The target is a cadherin domain of human protocadherin gamma-A1.

Target sequence: QLEELEFKMNEITTPGTRVSLPFGQDLDVGMNSLQSYQLSSNPHFSLDVQQGADGPQHPEMVLQSPLDREEEAVHHLILTASDGGEPVRSGTLRIYIQVVDANDNPPAF

Starting minibinder sequence: SSSSSSEEKAELRKQLAGLRRLLRMLQRKYRRAVAEGKDPEKAAKIKKQIAIVRSRIAAILAKLS

Modelled complex:
Amino acid sequence: QLEELEFKMNEITTPGTRVSLPFGQDLDVGMNSLQSYQLSSNPHFSLDVQQGADGPQHPEMVLQSPLDREEEAVHHLILTASDGGEPVRSGTLRIYIQVVDANDNPPAF
Amino acid sequence: SSSSSSEEKAELRKQLAGLRRLLRMLQRKYRRAVAEGKDPEKAAKIKKQIAIVRSRIAAILAKLS
């Protein structure tokens, strides 16, 4: 039933950080058929599909390049999932990632 | 130690490479902000971010040693 996903990432998030994405039933594809996932083209995130030990494949988004709030404060991506059915069923998820300032330090004197 | 330790070190090396890329980007932004000289708070913010990233790099290097 998910049509969009919205979350925040710190501007200084370490490249290589992974974010789990919805899969299968949440994206209106069959859980018993071959699933295919595609993330819209962008320079910061890649898609890595993990094989569950006893379950369906599930996609993860991987940060590849550093984020820069001044360059792009909100990233808009589309995840497309398709099954191997006949006819093919597919679903889309709009992903909004808000880049926020770091807040890791304690107060200075 | 164990084979899980080997996987842990591989993951740490990936994080290290990513943090080094982030550090290089922040250093470029810092040099540009200083050269422009128009917003001292922007330069100070980037300098603070550099310190955080360097601390994370040092922590990973300690785990890999």

All structures and effects on binding described here come from computation, not from experiment.

The first candidate carries the binder substitution Q49I and is predicted to bind far worse than the starting design, which serves as the baseline. Gln49, on helix 2, hydrogen-bonds to target Glu11 and rests against target Ile12. With isoleucine, the binder cannot be placed reliably on the target. Isoleucine cannot make that hydrogen bond, which suggests that nonpolar contact alone is not enough here.

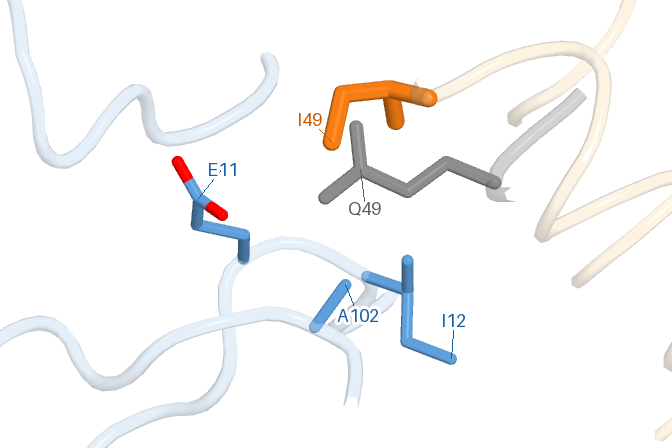
Q49I is shown with the old side chain in gray, the new one in orange, and target Glu11, Ile12 and Ala102 in blue. Dashes in these pictures mark polar contacts in a single prediction; a bond that most other predictions lack is treated as absent in the text.

K29I, on helix 1, is predicted to destabilize the complex severely. Lys29 forms salt bridges with target Glu11 and Asp68, whereas the isoleucine version has no dependable binding mode. A short hydrocarbon side chain probably leaves these acidic loop residues without a partner.

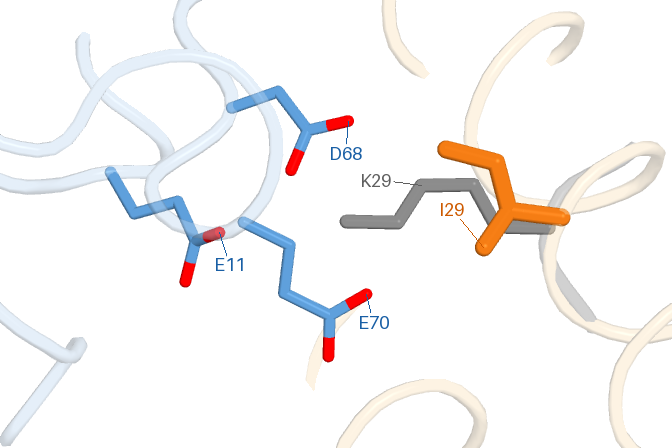
K29I is laid onto the baseline pose beside target Glu11, Asp68 and Glu70.

G18L is predicted to diminish binding sharply. Gly18, on helix 1, only grazes target Pro15, and with leucine there no convincing arrangement of the complex emerges. There may be too little room for a bulky side chain.

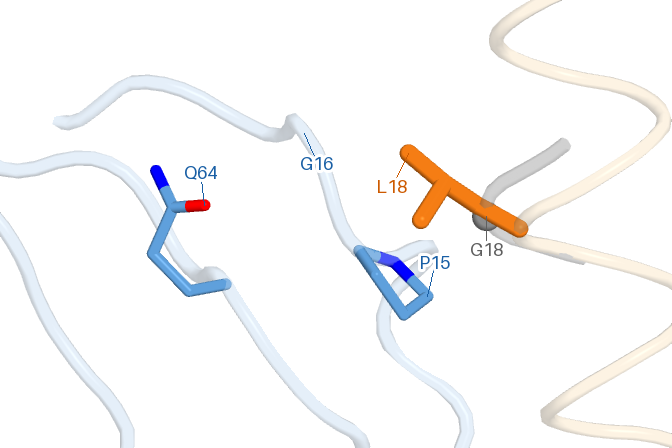
G18L is shown near target Pro15, Gly16 and Gln64.

With L19Y, the design is predicted to bind much worse. Both leucine and tyrosine lie against target Thr14 from helix 1, but the binder shifts. On helix 2, Ile52 loses its contact with target Ile12, and Arg56 loses its hydrogen bond to that residue's backbone. The large ring seems to fit only at the expense of the other helix.

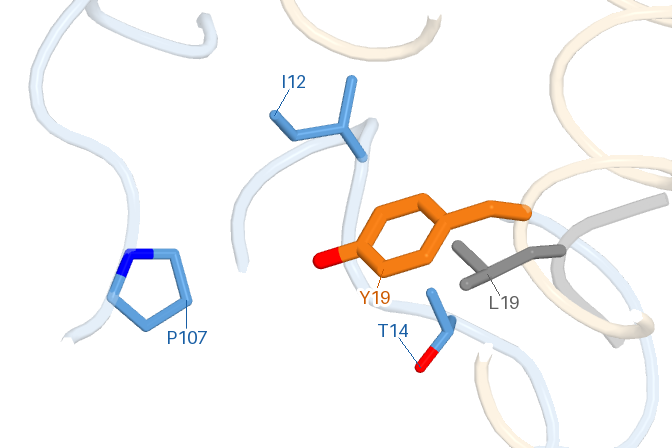
L19Y is shown with target Ile12, Thr14 and Pro107.

Together, L22V and R56N are predicted to destabilize the complex greatly. In the baseline, Leu22 on helix 1 nestles among target Ile12, Pro15 and Pro66, while Arg56 reaches the backbone of Ile12. The candidate has no reliable pose. Both new side chains are shorter and may fall short of the target, though their effects cannot be separated.

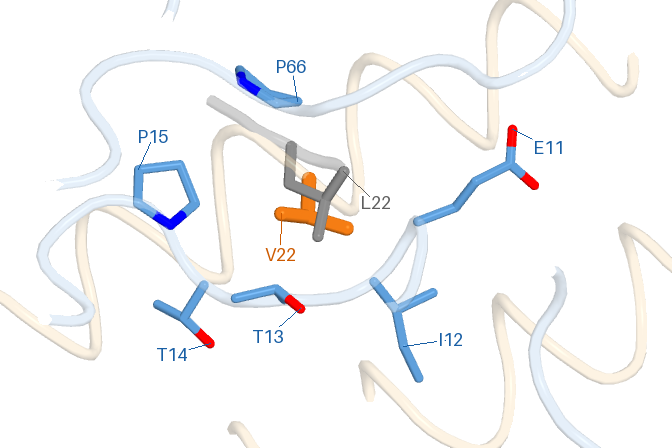
L22V is shown among target residues including Ile12, Pro15 and Pro66.

The pairing of G18F and K45M is predicted to diminish binding substantially. Phe18 touches target Pro15 and the stretch from Leu63 to Pro66. On helix 2, however, Met45 gives up the lysine's salt bridges to target Glu11 and Asp101 and merely brushes Asn103. The binder shifts and picks up other contacts, while its Leu19 leaves target Thr14 and its Met25 leaves target Pro66. Either substitution could be responsible, and the added contacts evidently do not make up for the disruption.

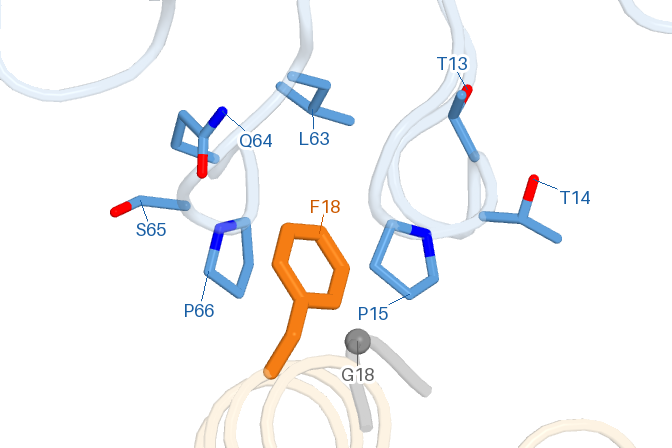
G18F is shown with target Thr13 to Pro15 and Leu63 to Pro66.

A candidate combining K29N and Q49L is predicted to bind worse. Both positions lose their polar links to target Glu11, and the salt bridge to Asp68 goes too. The binder sits in a different pose, with Asn29 against target Leu5 and Glu6, and Leu49 against target Pro22 and Asp26. These new contacts probably reflect a binder that has lost its hold on the original site.

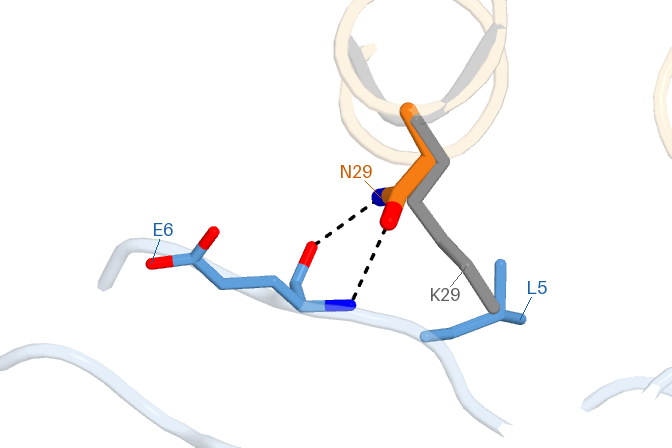
K29N is shown by target Leu5 and Glu6, with the old binder laid onto the new pose.

R21K with K29R is predicted to leave binding about the same, and neither is carried forward. On helix 1, Lys21 leans on target Pro66, which Arg21 only skims. Arg29 keeps the salt bridges to target Glu11 and Asp68 and also reaches Glu70. This suggests that either long, positively charged side chain can serve at position 29.

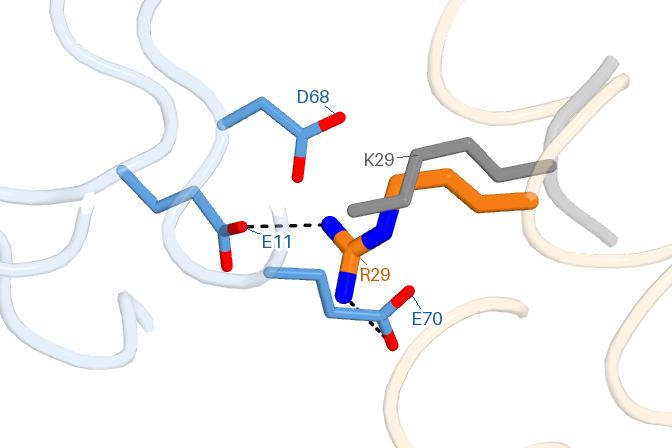
K29R is shown with target Glu11, Asp68 and Glu70.

K9R and R21M together are predicted to boost binding, and both enter the baseline. Position 9, on helix 1, has no lasting contact with the target as either residue. Met21 settles against target Pro66, replacing the arginine's glancing contacts with Pro15, Gln64 and Pro66. A flexible nonpolar side chain suits a proline ring, which is a plausible explanation, but neither substitution is tested alone.

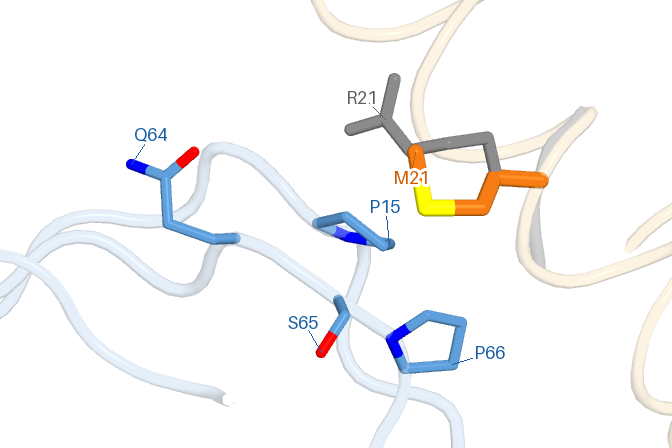
R21M is shown with target Pro15, Gln64, Ser65 and Pro66.

I52V leaves predicted binding essentially unchanged, so the baseline keeps isoleucine. Ile52 touches target Ile12 and Pro106, and the smaller valine retains only Ile12. The contact with Pro106 therefore appears to contribute little.

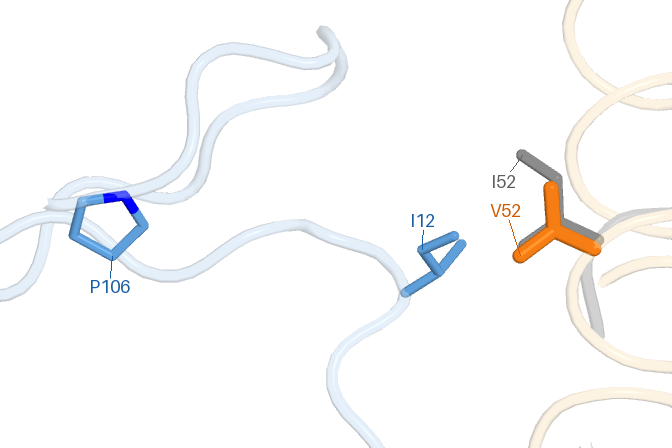
I52V is shown with target Ile12 and Pro106.

Combining K29I with K45Y is predicted to destabilize the complex drastically. The baseline's salt bridges from Lys29 to target Glu11 and Asp68, and from Lys45 to target Asp101, disappear. The binder adopts another pose, with Ile29 on target Leu2 and Tyr45 on target Gln1 and Leu2. Since K29I is already very damaging alone in the starting design, this says little about tyrosine at position 45.

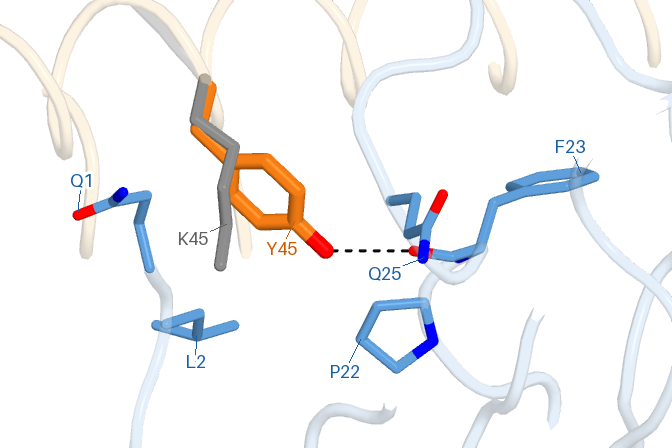
K45Y is shown near target Gln1, Leu2 and Phe23, with the old binder laid onto the new pose.

The candidate with L19D and A33V is predicted to bind better, and it becomes the baseline. Asp19 keeps the leucine's contact with target Thr14 and adds a hydrogen bond to it. Nearby, binder Met21 and Leu22 gain contact with target Pro15. Position 33, on helix 1, makes no persistent contact before or after. A small polar partner for the threonine may account for the gain, although a contribution from Val33 cannot be excluded.

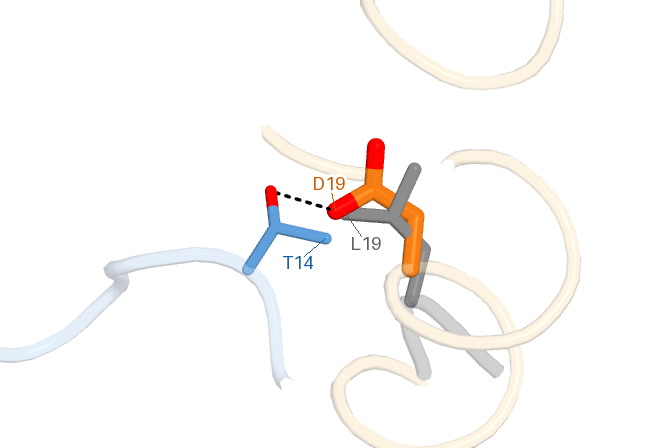
L19D is shown beside target Thr14.

On its own, K29N is predicted to diminish binding greatly. The salt bridge from Lys29 to target Asp68 is lost and the binder relocates, with Asn29 touching target Leu5 and Glu6 and hydrogen-bonding to the backbone of Glu6. Taken with the isoleucine and arginine candidates, this implies that position 29 needs positive charge and reach, and that polarity alone does not suffice.

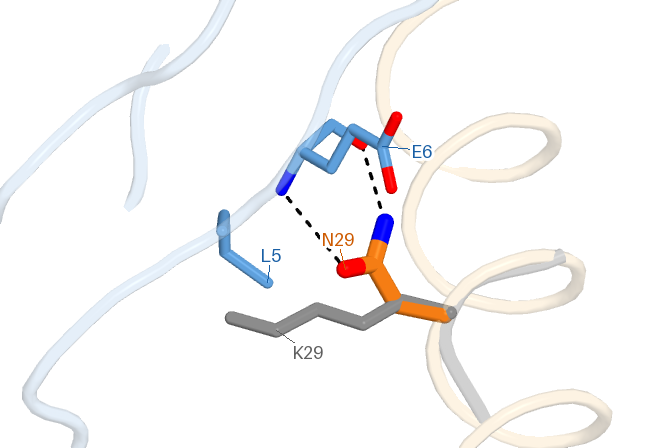
K29N is shown with target Leu5 and Glu6, with the baseline binder superimposed on the new pose.

G18M is predicted to destabilize the complex. Methionine makes fuller contact with target Pro15 than glycine does, so the contacts alone do not explain the loss. Every larger residue tried at this position comes with a poorer prediction, which is consistent with a tight space.

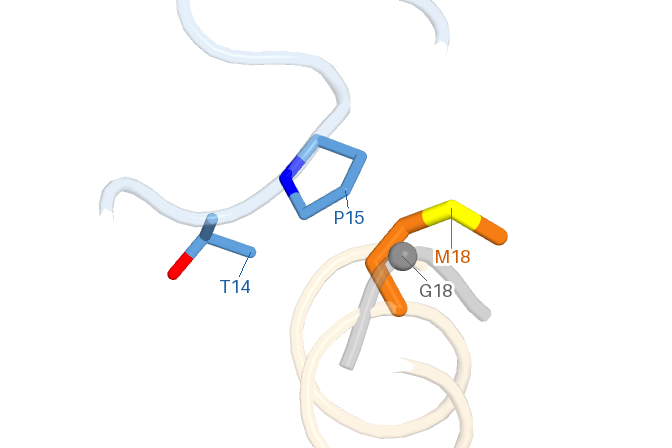
G18M is shown with target Thr14 and Pro15.

With D19L and R56K, the design is predicted to bind worse. The restored Leu19 still touches target Thr14 but cannot hydrogen-bond to it through its side chain. In the baseline, Arg56 hydrogen-bonds to both Thr14 and the backbone of target Ile12, whereas Lys56 holds no stable contact. Either loss may matter, and the contacts suggest that lysine's charge cannot stand in for arginine's longer, branched hydrogen-bonding tip.

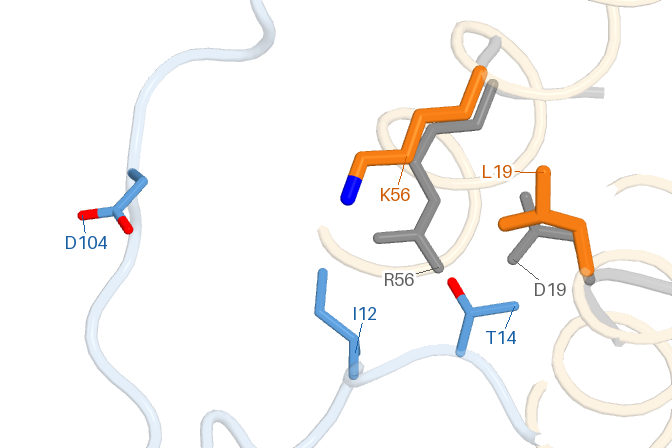
D19L and R56K are shown with target Ile12, Thr14 and Asp104.

R56S is predicted to diminish binding steeply. Serine makes neither of the arginine's hydrogen bonds to target Ile12 and Thr14. The effect spreads to helix 1, where Asp19 no longer sits snugly against Thr14 and Leu22 loses target Pro15. This single substitution suggests that Arg56 helps seat both helices on the loop.

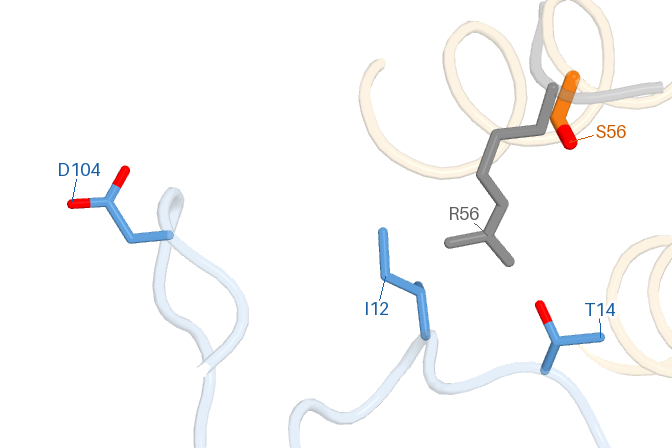
R56S is shown with target Ile12, Thr14 and Asp104.

M25F is predicted to stabilize the complex, and it joins the baseline. Met25, on helix 1, lies against target Pro66, and phenylalanine keeps that contact while extending to Asp68. The flat aromatic ring probably covers the proline and its loop more fully.

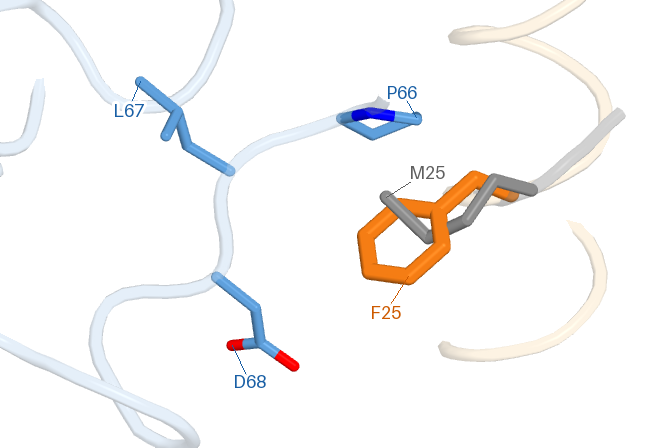
M25F is shown with target Pro66, Leu67 and Asp68.

This candidate is the best design overall. It carries K9R, L19D, R21M, M25F and A33V, has a confidently modelled interface, and is predicted to bind far better than the starting design.

Final sequence: SSSSSSEERAELRKQLAGDRMLLRFLQRKYRRVVAEGKDPEKAAKIKKQIAIVRSRIAAILAKLS

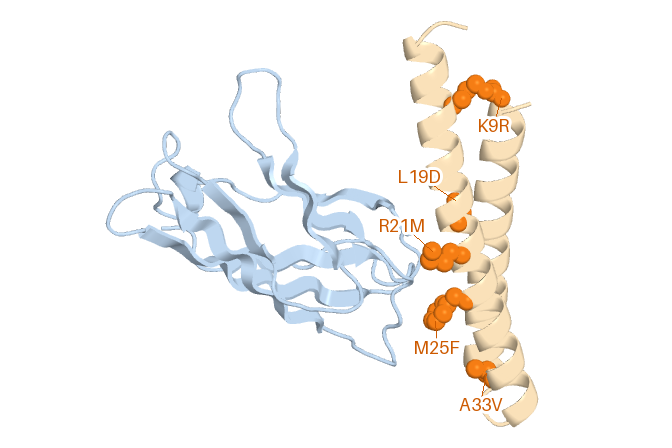
The whole final complex is shown with the target in pale blue, the binder in pale orange, and the side chains that differ from the start as orange spheres.

The predictions favor a binder that covers target Ile12, Pro15 and Pro66 with nonpolar side chains and surrounds them with specific polar contacts. Binder Met21, Leu22, Phe25 and Ile52 provide that cover, with phenylalanine preferred over methionine at position 25 and valine tolerated at 52. The acidic target residues Glu11, Asp68, Glu70 and Asp101 are met by positive charge: lysine or arginine at binder position 29, along with Lys42 and Lys45, whose individual contributions are untested. The target loop from Glu11 to Thr14 is best served by hydrogen bonds from binder Gln49 and Arg56, and probably Asp19.

The predictions disfavor neutral residues at position 29, nonpolar replacements for Gln49, shorter side chains at 56, bulk at 18 and a large ring at 19. Extra contact tends to help only when the binder keeps its pose and its polar anchors on these loops.